The target was a VapC family toxin from a Methylococcaceae type II toxin-antitoxin system: MKHYLLDTNILIYYFNGNMECAVKDKVSKLIRESFQISIISKMEFLGFPFNLQERQKAEQFVECATIRSLSDEIVQHVIDIRKGKSIKLPDAIIAATAVQYSAILVTRNTKDFKALALETYNPFDGD

The starting design was a 64-residue minibinder: GKMTFDELPAAYSEAFYDEAEEIALDHIDYMQKYGKNGDPEKAQERLERRLKKLGKKLRKKFQQ

Predicted starting complex, target first:
Amino acid sequence: MKHYLLDTNILIYYFNGNMECAVKDKVSKLIRESFQISIISKMEFLGFPFNLQERQKAEQFVECATIRSLSDEIVQHVIDIRKGKSIKLPDAIIAATAVQYSAILVTRNTKDFKALALETYNPFDGD
Amino acid sequence: GKMTFDELPAAYSEAFYDEAEEIALDHIDYMQKYGKNGDPEKAQERLERRLKKLGKKLRKKFQQ
């Protein structure tokens, strides 16, 4: 079974509905199969000052997700990923989370993760 | 649409990650010493609480 971890920008694109229908359908299928996000992405997303109506919807949307915190195992992956690399800590955390759960990282910025041993998927590519 | 942007504003994301990075590094340091303290559930609760407080702080800062 495939697992998917979504970055914060994919959450925003999907939440606000600015995706083309074909892209939105692809992300909807991923979410129905496996909706996982890092605790960092959750808190960045929910910390934004949405108006009241949008905030309620944003909270309901995230309630559907499996939230992956910074467990001991993920912390070890972060340390390993950052050895000898100039990767920003937020990117290292997301990558480490994806590695821990054998998840495909869903992101528009696949280049930042190219040197890492993880699979990425950009739903905006190729259709 | 209900939102006027495709991504979270850069100023907000920068402010979030400035403080979230410190919170995450503190958590990572604690977890490296975890075997000495023996309480991973409290560490996870503290991380979540600190990130929630950061979100509340930034909502106030970025509201007009």
């Amino acid at each position: 079974m495939k697992h998917y971890l979504l970055d914060t920008n994919i959450l925003i694109y999907y939440f606000n509905g600015n995706m083309e229908c074909a892209v939105k359908d692809k992300v909807s299928k991923l979410i129905r199969e496996s909706f996982q996000i890092s605790i960092i992405s959750k808190m960045e997303f929910l910390g934004f000052p949405f108006n009241l109506q949008e905030r309620q919807k944003a909270e309901q949307f995230v309630e559907c997700a499996t939230i992956r915190s910074l467990s001991d195992e993920i912390v070890q992956h972060v340390i390993d990923i950052r050895k000898g690399k100039s990767i920003k800590l937020p990117d290292a955390i997301i990558a480490a989370t994806a590695v821990q759960y054998s998840a495909i990282l869903v992101t528009r910025n696949t280049k930042d993760f190219k040197a890492l041993a993880l699979e990425t998927y950009n739903p905006f590519d190729g259709d | 649409g209900k939102m006027t942007f495709d991504e979270l504003p850069a100023a907000y994301s920068e402010a979030f990650y400035d403080e979230a990075e410190e919170i995450a590094l503190d958590h990572i340091d604690y977890m490296q010493k975890y075997g000495k303290n023996g309480d991973p559930e409290k560490a996870q609760e503290r991380l979540e609480r600190r990130l929630k407080k950061l979100g509340k702080k930034l909502r106030k800062k970025f509201q007009q």

The binder laid two helices across a largely helical site. Target Ile40, Met43 and Glu44 formed the middle, flanked at one end by Ile12, Tyr13 and the loop bearing Phe48 and Pro49, and at the other by a hydrophobic patch around Leu70, Val75 and Leu89. All structures and binding changes were predicted computationally, and none was confirmed by measurement. Each mutant was made by editing the best binder so far, the parent.

The first mutant changed phenylalanine 16 to serine and leucine 47 to valine. The ring had rested on target Met43 and Glu44, the leucine on target Leu70. For this binder, the pair was predicted to hinder binding severely. No reliable bound arrangement emerged, perhaps because both helices gave up nonpolar surface.

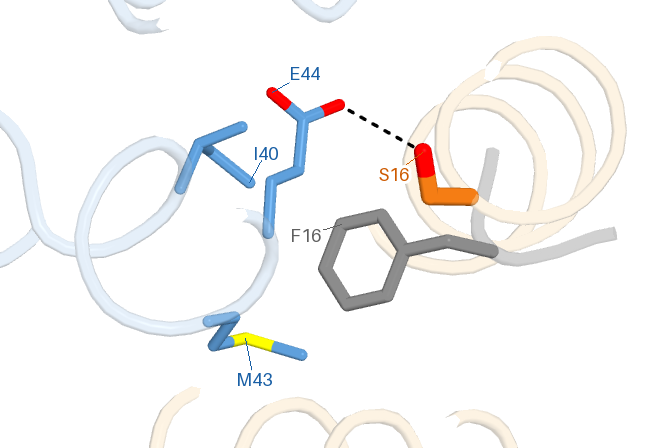
Phenylalanine 16 to serine, with the old side chain gray, the new one orange, and target Ile40, Met43 and Glu44 blue. Dashes in these pictures mark polar contacts in a single prediction; only those that persist from model to model count as bonds in the text.

Next came tyrosine 12 to methionine and alanine 24 to methionine. The tyrosine had hydrogen-bonded to the target backbone at Glu44, Gly47 and Phe48, while the alanine grazed target Leu70, Leu89 and Ile93. Introduced into the parent, the edits produced a large loss in predicted binding. The binder could not be placed confidently, plausibly because methionine cannot replace the tyrosine's hydroxyl.

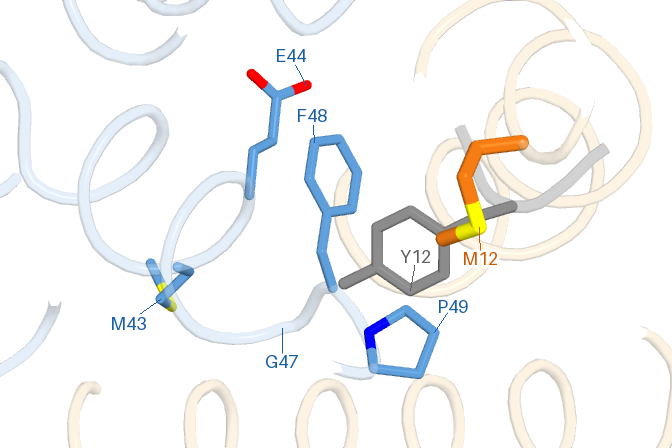
Tyrosine 12 to methionine, beside target Glu44, Gly47 and Phe48.

Arginine 59 to glycine was paired with phenylalanine 62 to methionine. Both old residues had touched target Pro49, and the arginine also hydrogen-bonded to the target's Leu46 backbone near Arg55. Bearing these substitutions, the binder bound with about the same modelled strength. Gly59 only brushed the target and Met62 made no lasting contact, so the old contacts looked dispensable, or were offset by relieving repulsion from target Arg55.

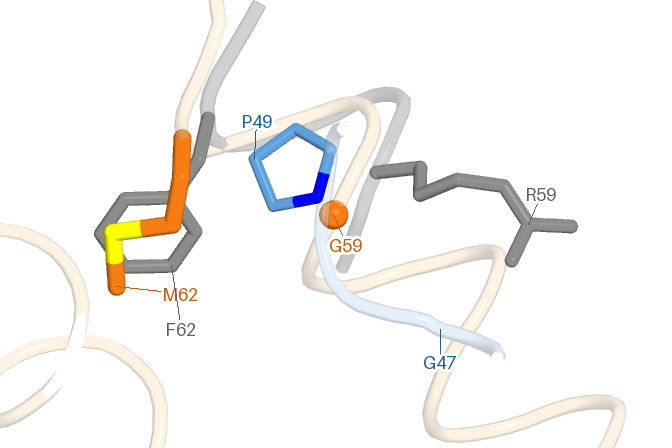
Arginine 59 to glycine and phenylalanine 62 to methionine near target Gly47 and Pro49, with the parent overlaid on the new pose.

Glutamate 21 to phenylalanine and leucine 51 to methionine altered, respectively, a contact with target Leu89 and packing against target Ile39, Ile40 and Met43. Together they were expected to weaken binding greatly. With no dependable complex to inspect, the cause remained unclear.

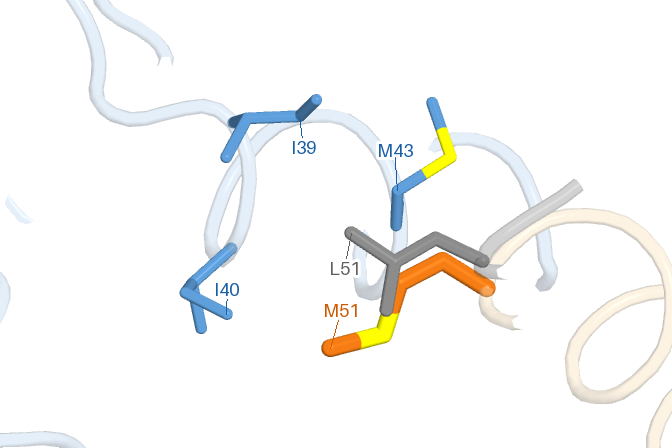
Leucine 51 to methionine, beside target Ile39, Ile40 and Met43.

Glutamate 48 to arginine and lysine 52 to glutamine both lay by target Met43, which the glutamate had grazed and the lysine had leaned against. In the prediction, this mutant performed like the parent. Both new side chains met that methionine, suggesting that their aliphatic stems mattered more than their charges.

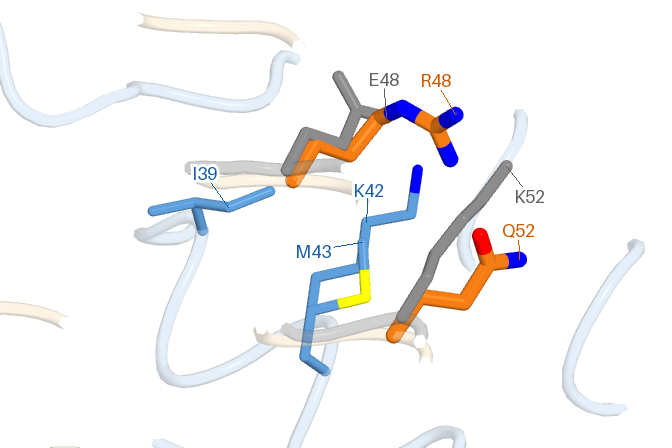
Glutamate 48 to arginine and lysine 52 to glutamine, near target Ile39, Lys42 and Met43.

Phenylalanine 5 to alanine came with leucine 8 to glutamate. The phenylalanine had touched target Phe48 and bonded through its backbone to target Asn16; the leucine lay against target Ile12, Glu44 and Phe48. Against the parent, computed binding was roughly a tie. Ala5 kept only glancing contacts and Glu8 settled against target Phe48 and Pro49, hinting that this end could readjust.

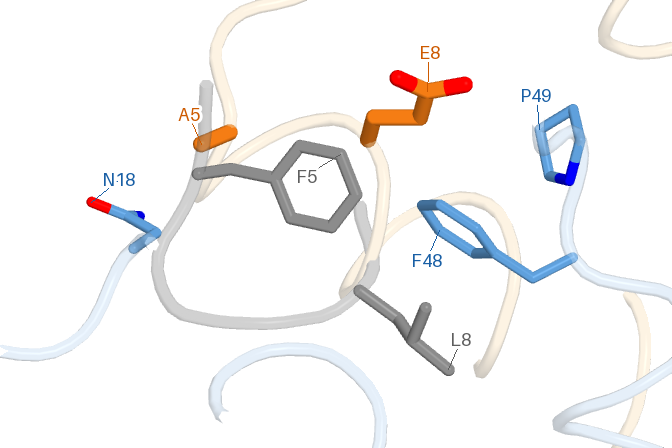
Leucine 8 to glutamate and phenylalanine 5 to alanine near target Asn18, Phe48 and Pro49, with the parent overlaid on the new pose.

Phenylalanine 16 to tyrosine and glutamate 21 to tyrosine revisited the contacts with target Met43 and Glu44 and with target Leu89. For this binder, they were predicted to hinder binding badly. No convincing complex formed. A buried hydroxyl at 16 could have been costly, as could a ring at 21, where phenylalanine had also accompanied a loss.

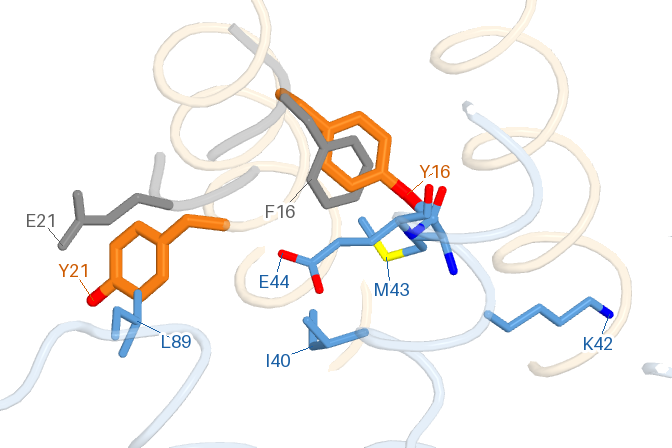
Phenylalanine 16 to tyrosine and glutamate 21 to tyrosine, with target Met43, Glu44 and Leu89.

Methionine 3 to valine shortened a residue touching target Phe15, Asn16, Phe50 and Glu54, while tyrosine 12 to glutamine replaced the ring bonded to the target backbone. Introduced into the parent, they produced a steep predicted loss, leaving the binder's placement uncertain. Alongside the earlier methionine at 12, this suggested a need for ring and hydroxyl together, though neither edit was tested alone.

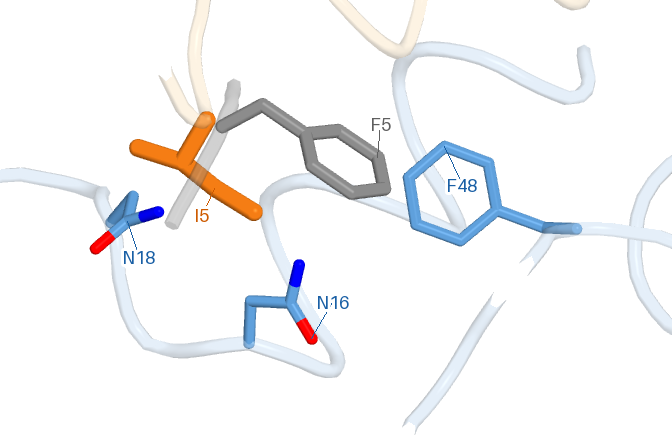
Phenylalanine 5 to isoleucine, beside target Asn16, Asn18 and Phe48.

That ninth mutant had been preceded by phenylalanine 5 to isoleucine and leucine 47 to methionine, at residues contacting target Asn16 and Phe48 and target Leu70, respectively. Bearing these, the binder bound with essentially unchanged predicted strength. Ile5 merely skimmed the target, while Met47 kept the Leu70 contact, apparently an adequate stand-in for leucine.

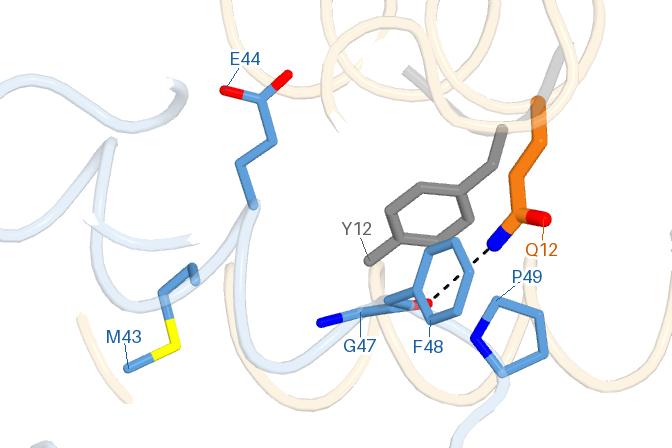
Tyrosine 12 to glutamine, beside target Glu44, Gly47 and Phe48.

Aspartate 6 to asparagine and serine 13 to lysine changed the hydrogen-bond partners of target Asn18 and Glu44, respectively. They were expected to weaken binding sharply, and no trustworthy pose was found. Although lysine complements glutamate in charge, it may have been too long for the serine's place.

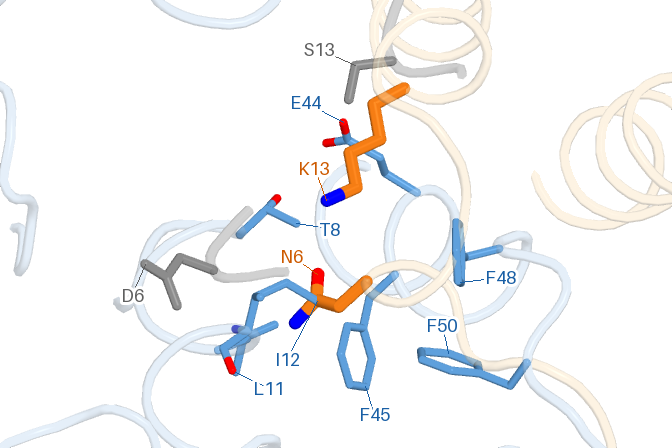
Aspartate 6 to asparagine and serine 13 to lysine, laid onto the parent's pose near target Ile12, Glu44 and Phe48.

Serine 13 to lysine then returned with glutamine 63 to tryptophan, at a residue that had grazed target Pro49. This mutant fell far short of the parent in predicted binding. Trp63 lay against target Pro49 and Asn51, but Lys13 found no stable partner. The repeated loss pointed toward the serine's fit against target Glu44.

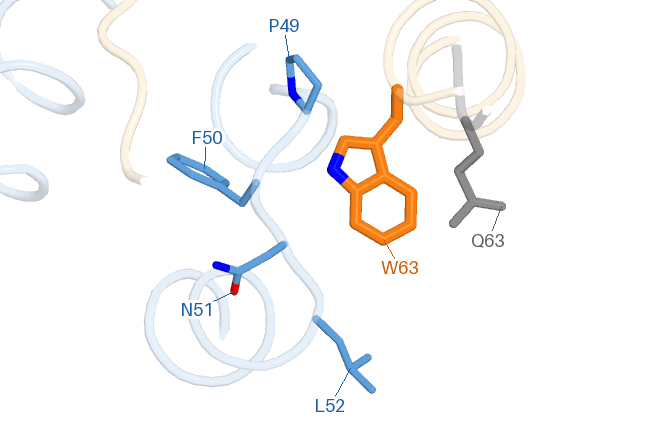
Glutamine 63 to tryptophan, beside target Pro49 and Asn51.

Phenylalanine 5 to leucine and arginine 59 to methionine changed residues that had both touched target Phe48. Against the parent, modelled binding was about even. Leu5 lost steady contact, and Met59 lay against target Pro49 and Arg55 without the arginine's hydrogen bond, which again seemed expendable.

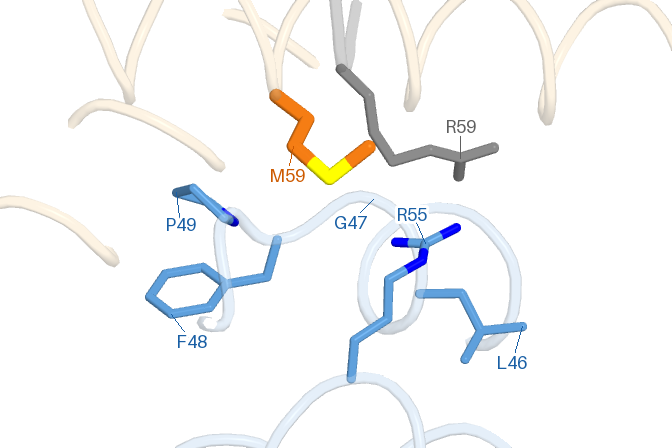
Arginine 59 to methionine, beside target Leu46, Pro49 and Arg55.

Alanine 24 to isoleucine came with glutamine 44 to aspartate. The alanine had scarcely reached the hydrophobic patch, and the glutamine had hydrogen-bonded to target Ser69 and the Leu70 backbone. For this binder, the pair was predicted to help binding, and both edits were carried forward. Ile24 nestled against target Ile40, Leu89 and Ile93, while Asp44 gave up the hydrogen bonds. Filling a nonpolar gap probably outweighed that loss.

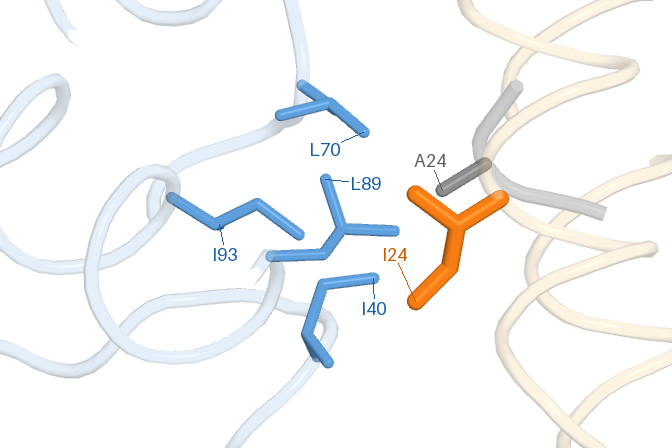
Alanine 24 to isoleucine, among target Ile40, Leu70, Leu89 and Ile93.

On this parent came proline 9 to tyrosine and proline 40 to glutamate. The first proline had touched target Ile12, Tyr13 and Phe48, and the second had no consistent contact. The edits produced a large gain in predicted binding, and this mutant became the parent. Tyr9 kept those neighbours and added target Asn9, while Glu40 hydrogen-bonded to the target's Asp72 backbone despite nearby Glu73. Broader packing, the new bond or removing prolines from helices could each have contributed.

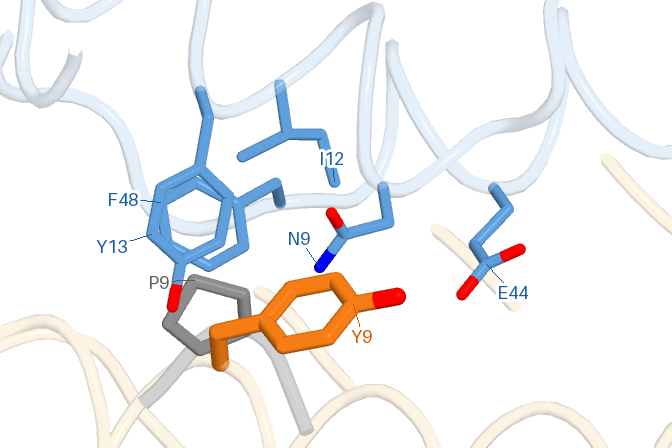
Proline 9 to tyrosine, among target Asn9, Ile12, Tyr13 and Phe48.

Phenylalanine 16 to leucine and tyrosine 17 to glycine removed rings that had together covered target Ile40, Met43, Glu44 and Pro90, the tyrosine also hydrogen-bonding to Glu44. Bearing them, the binder was predicted to bind far less strongly. Leu16 retained only target Glu44, Gly17 hardly reached the target, and binder Ser13 lost its hydrogen bond. A new salt bridge from binder Asp18 to target Lys88 apparently could not compensate for the hollowed centre.

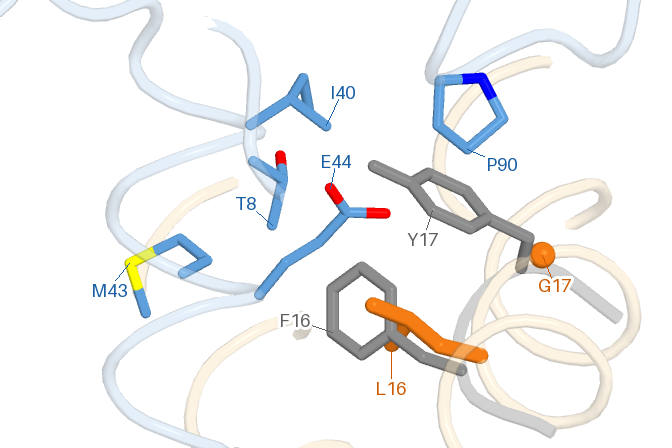
Tyrosine 17 to glycine and phenylalanine 16 to leucine, with target Ile40, Met43, Glu44 and Pro90.

Isoleucine 24 to tryptophan enlarged the residue against target Ile40, Leu89 and Ile93, while glutamine 32 to phenylalanine replaced one touching target Ile79. The pair was expected to weaken binding. Trp24 reached target Leu70, Val75 and Val78 but left Ile40, binder Met31 lost target Val75, and Phe32 made no lasting contact. The indole may have crowded the patch, though the loss at 32 could also have been responsible.

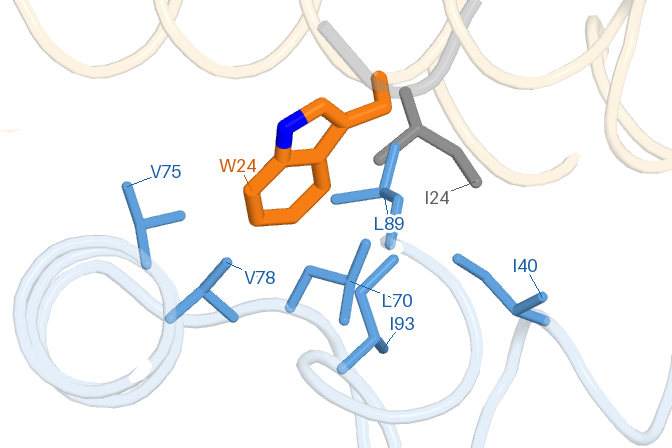
Isoleucine 24 to tryptophan, among target Ile40, Leu70, Val75, Val78, Leu89 and Ile93.

Phenylalanine 16 to glycine and leucine 47 to valine trimmed the side chains resting on target Met43 and Glu44 and on target Leu70. In the prediction, this mutant greatly underperformed the parent and had no well-defined bound position. Every replacement of binder Phe16 had accompanied a large loss, suggesting a close fit for that ring.

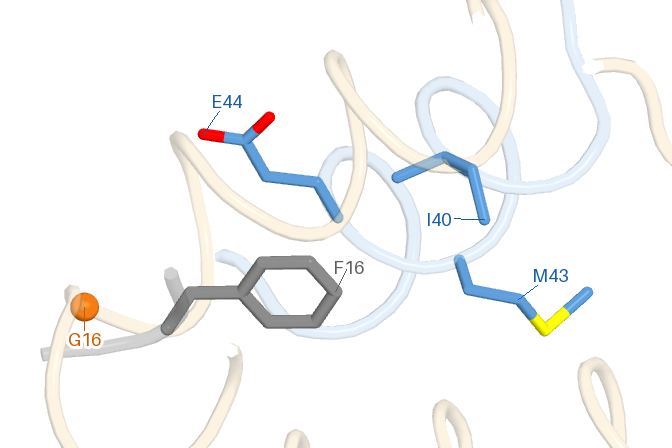
Phenylalanine 16 to glycine, laid onto the parent's pose beside target Ile40, Met43 and Glu44.

The best design carried Tyr9, Ile24, Glu40 and Asp44, and was predicted to bind far better than the start, with a confidently modelled interface: GKMTFDELYAAYSEAFYDEAEEIILDHIDYMQKYGKNGDEEKADERLERRLKKLGKKLRKKFQQ

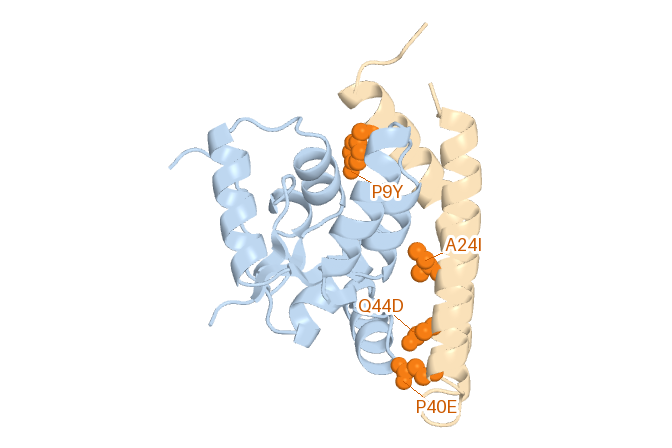
The final complex, with the target pale blue, the binder pale orange, and side chains that differ from the start as orange spheres.

For this target, the predictions favored an aromatic cluster around its Met43 and Glu44: binder Tyr12 bonding to the target backbone, Phe16 providing nonpolar cover, and Tyr17 and a small Ser13 bonding to the glutamate. On either side, they favored a tyrosine at binder position 9, against target Ile12 and Tyr13, and a medium-sized branched hydrophobe at 24, against target Ile40, Leu89 and Ile93, along with glutamate in place of proline at 40. Binder positions 5, 8, 48, 52, 59 and 62 tolerated change, and 47 accepted methionine. Because edits came in pairs, these assignments remained inferences, but the predictions argued against replacing the central rings, putting lysine at 13 or aromatics at 21, and enlarging 24 to tryptophan.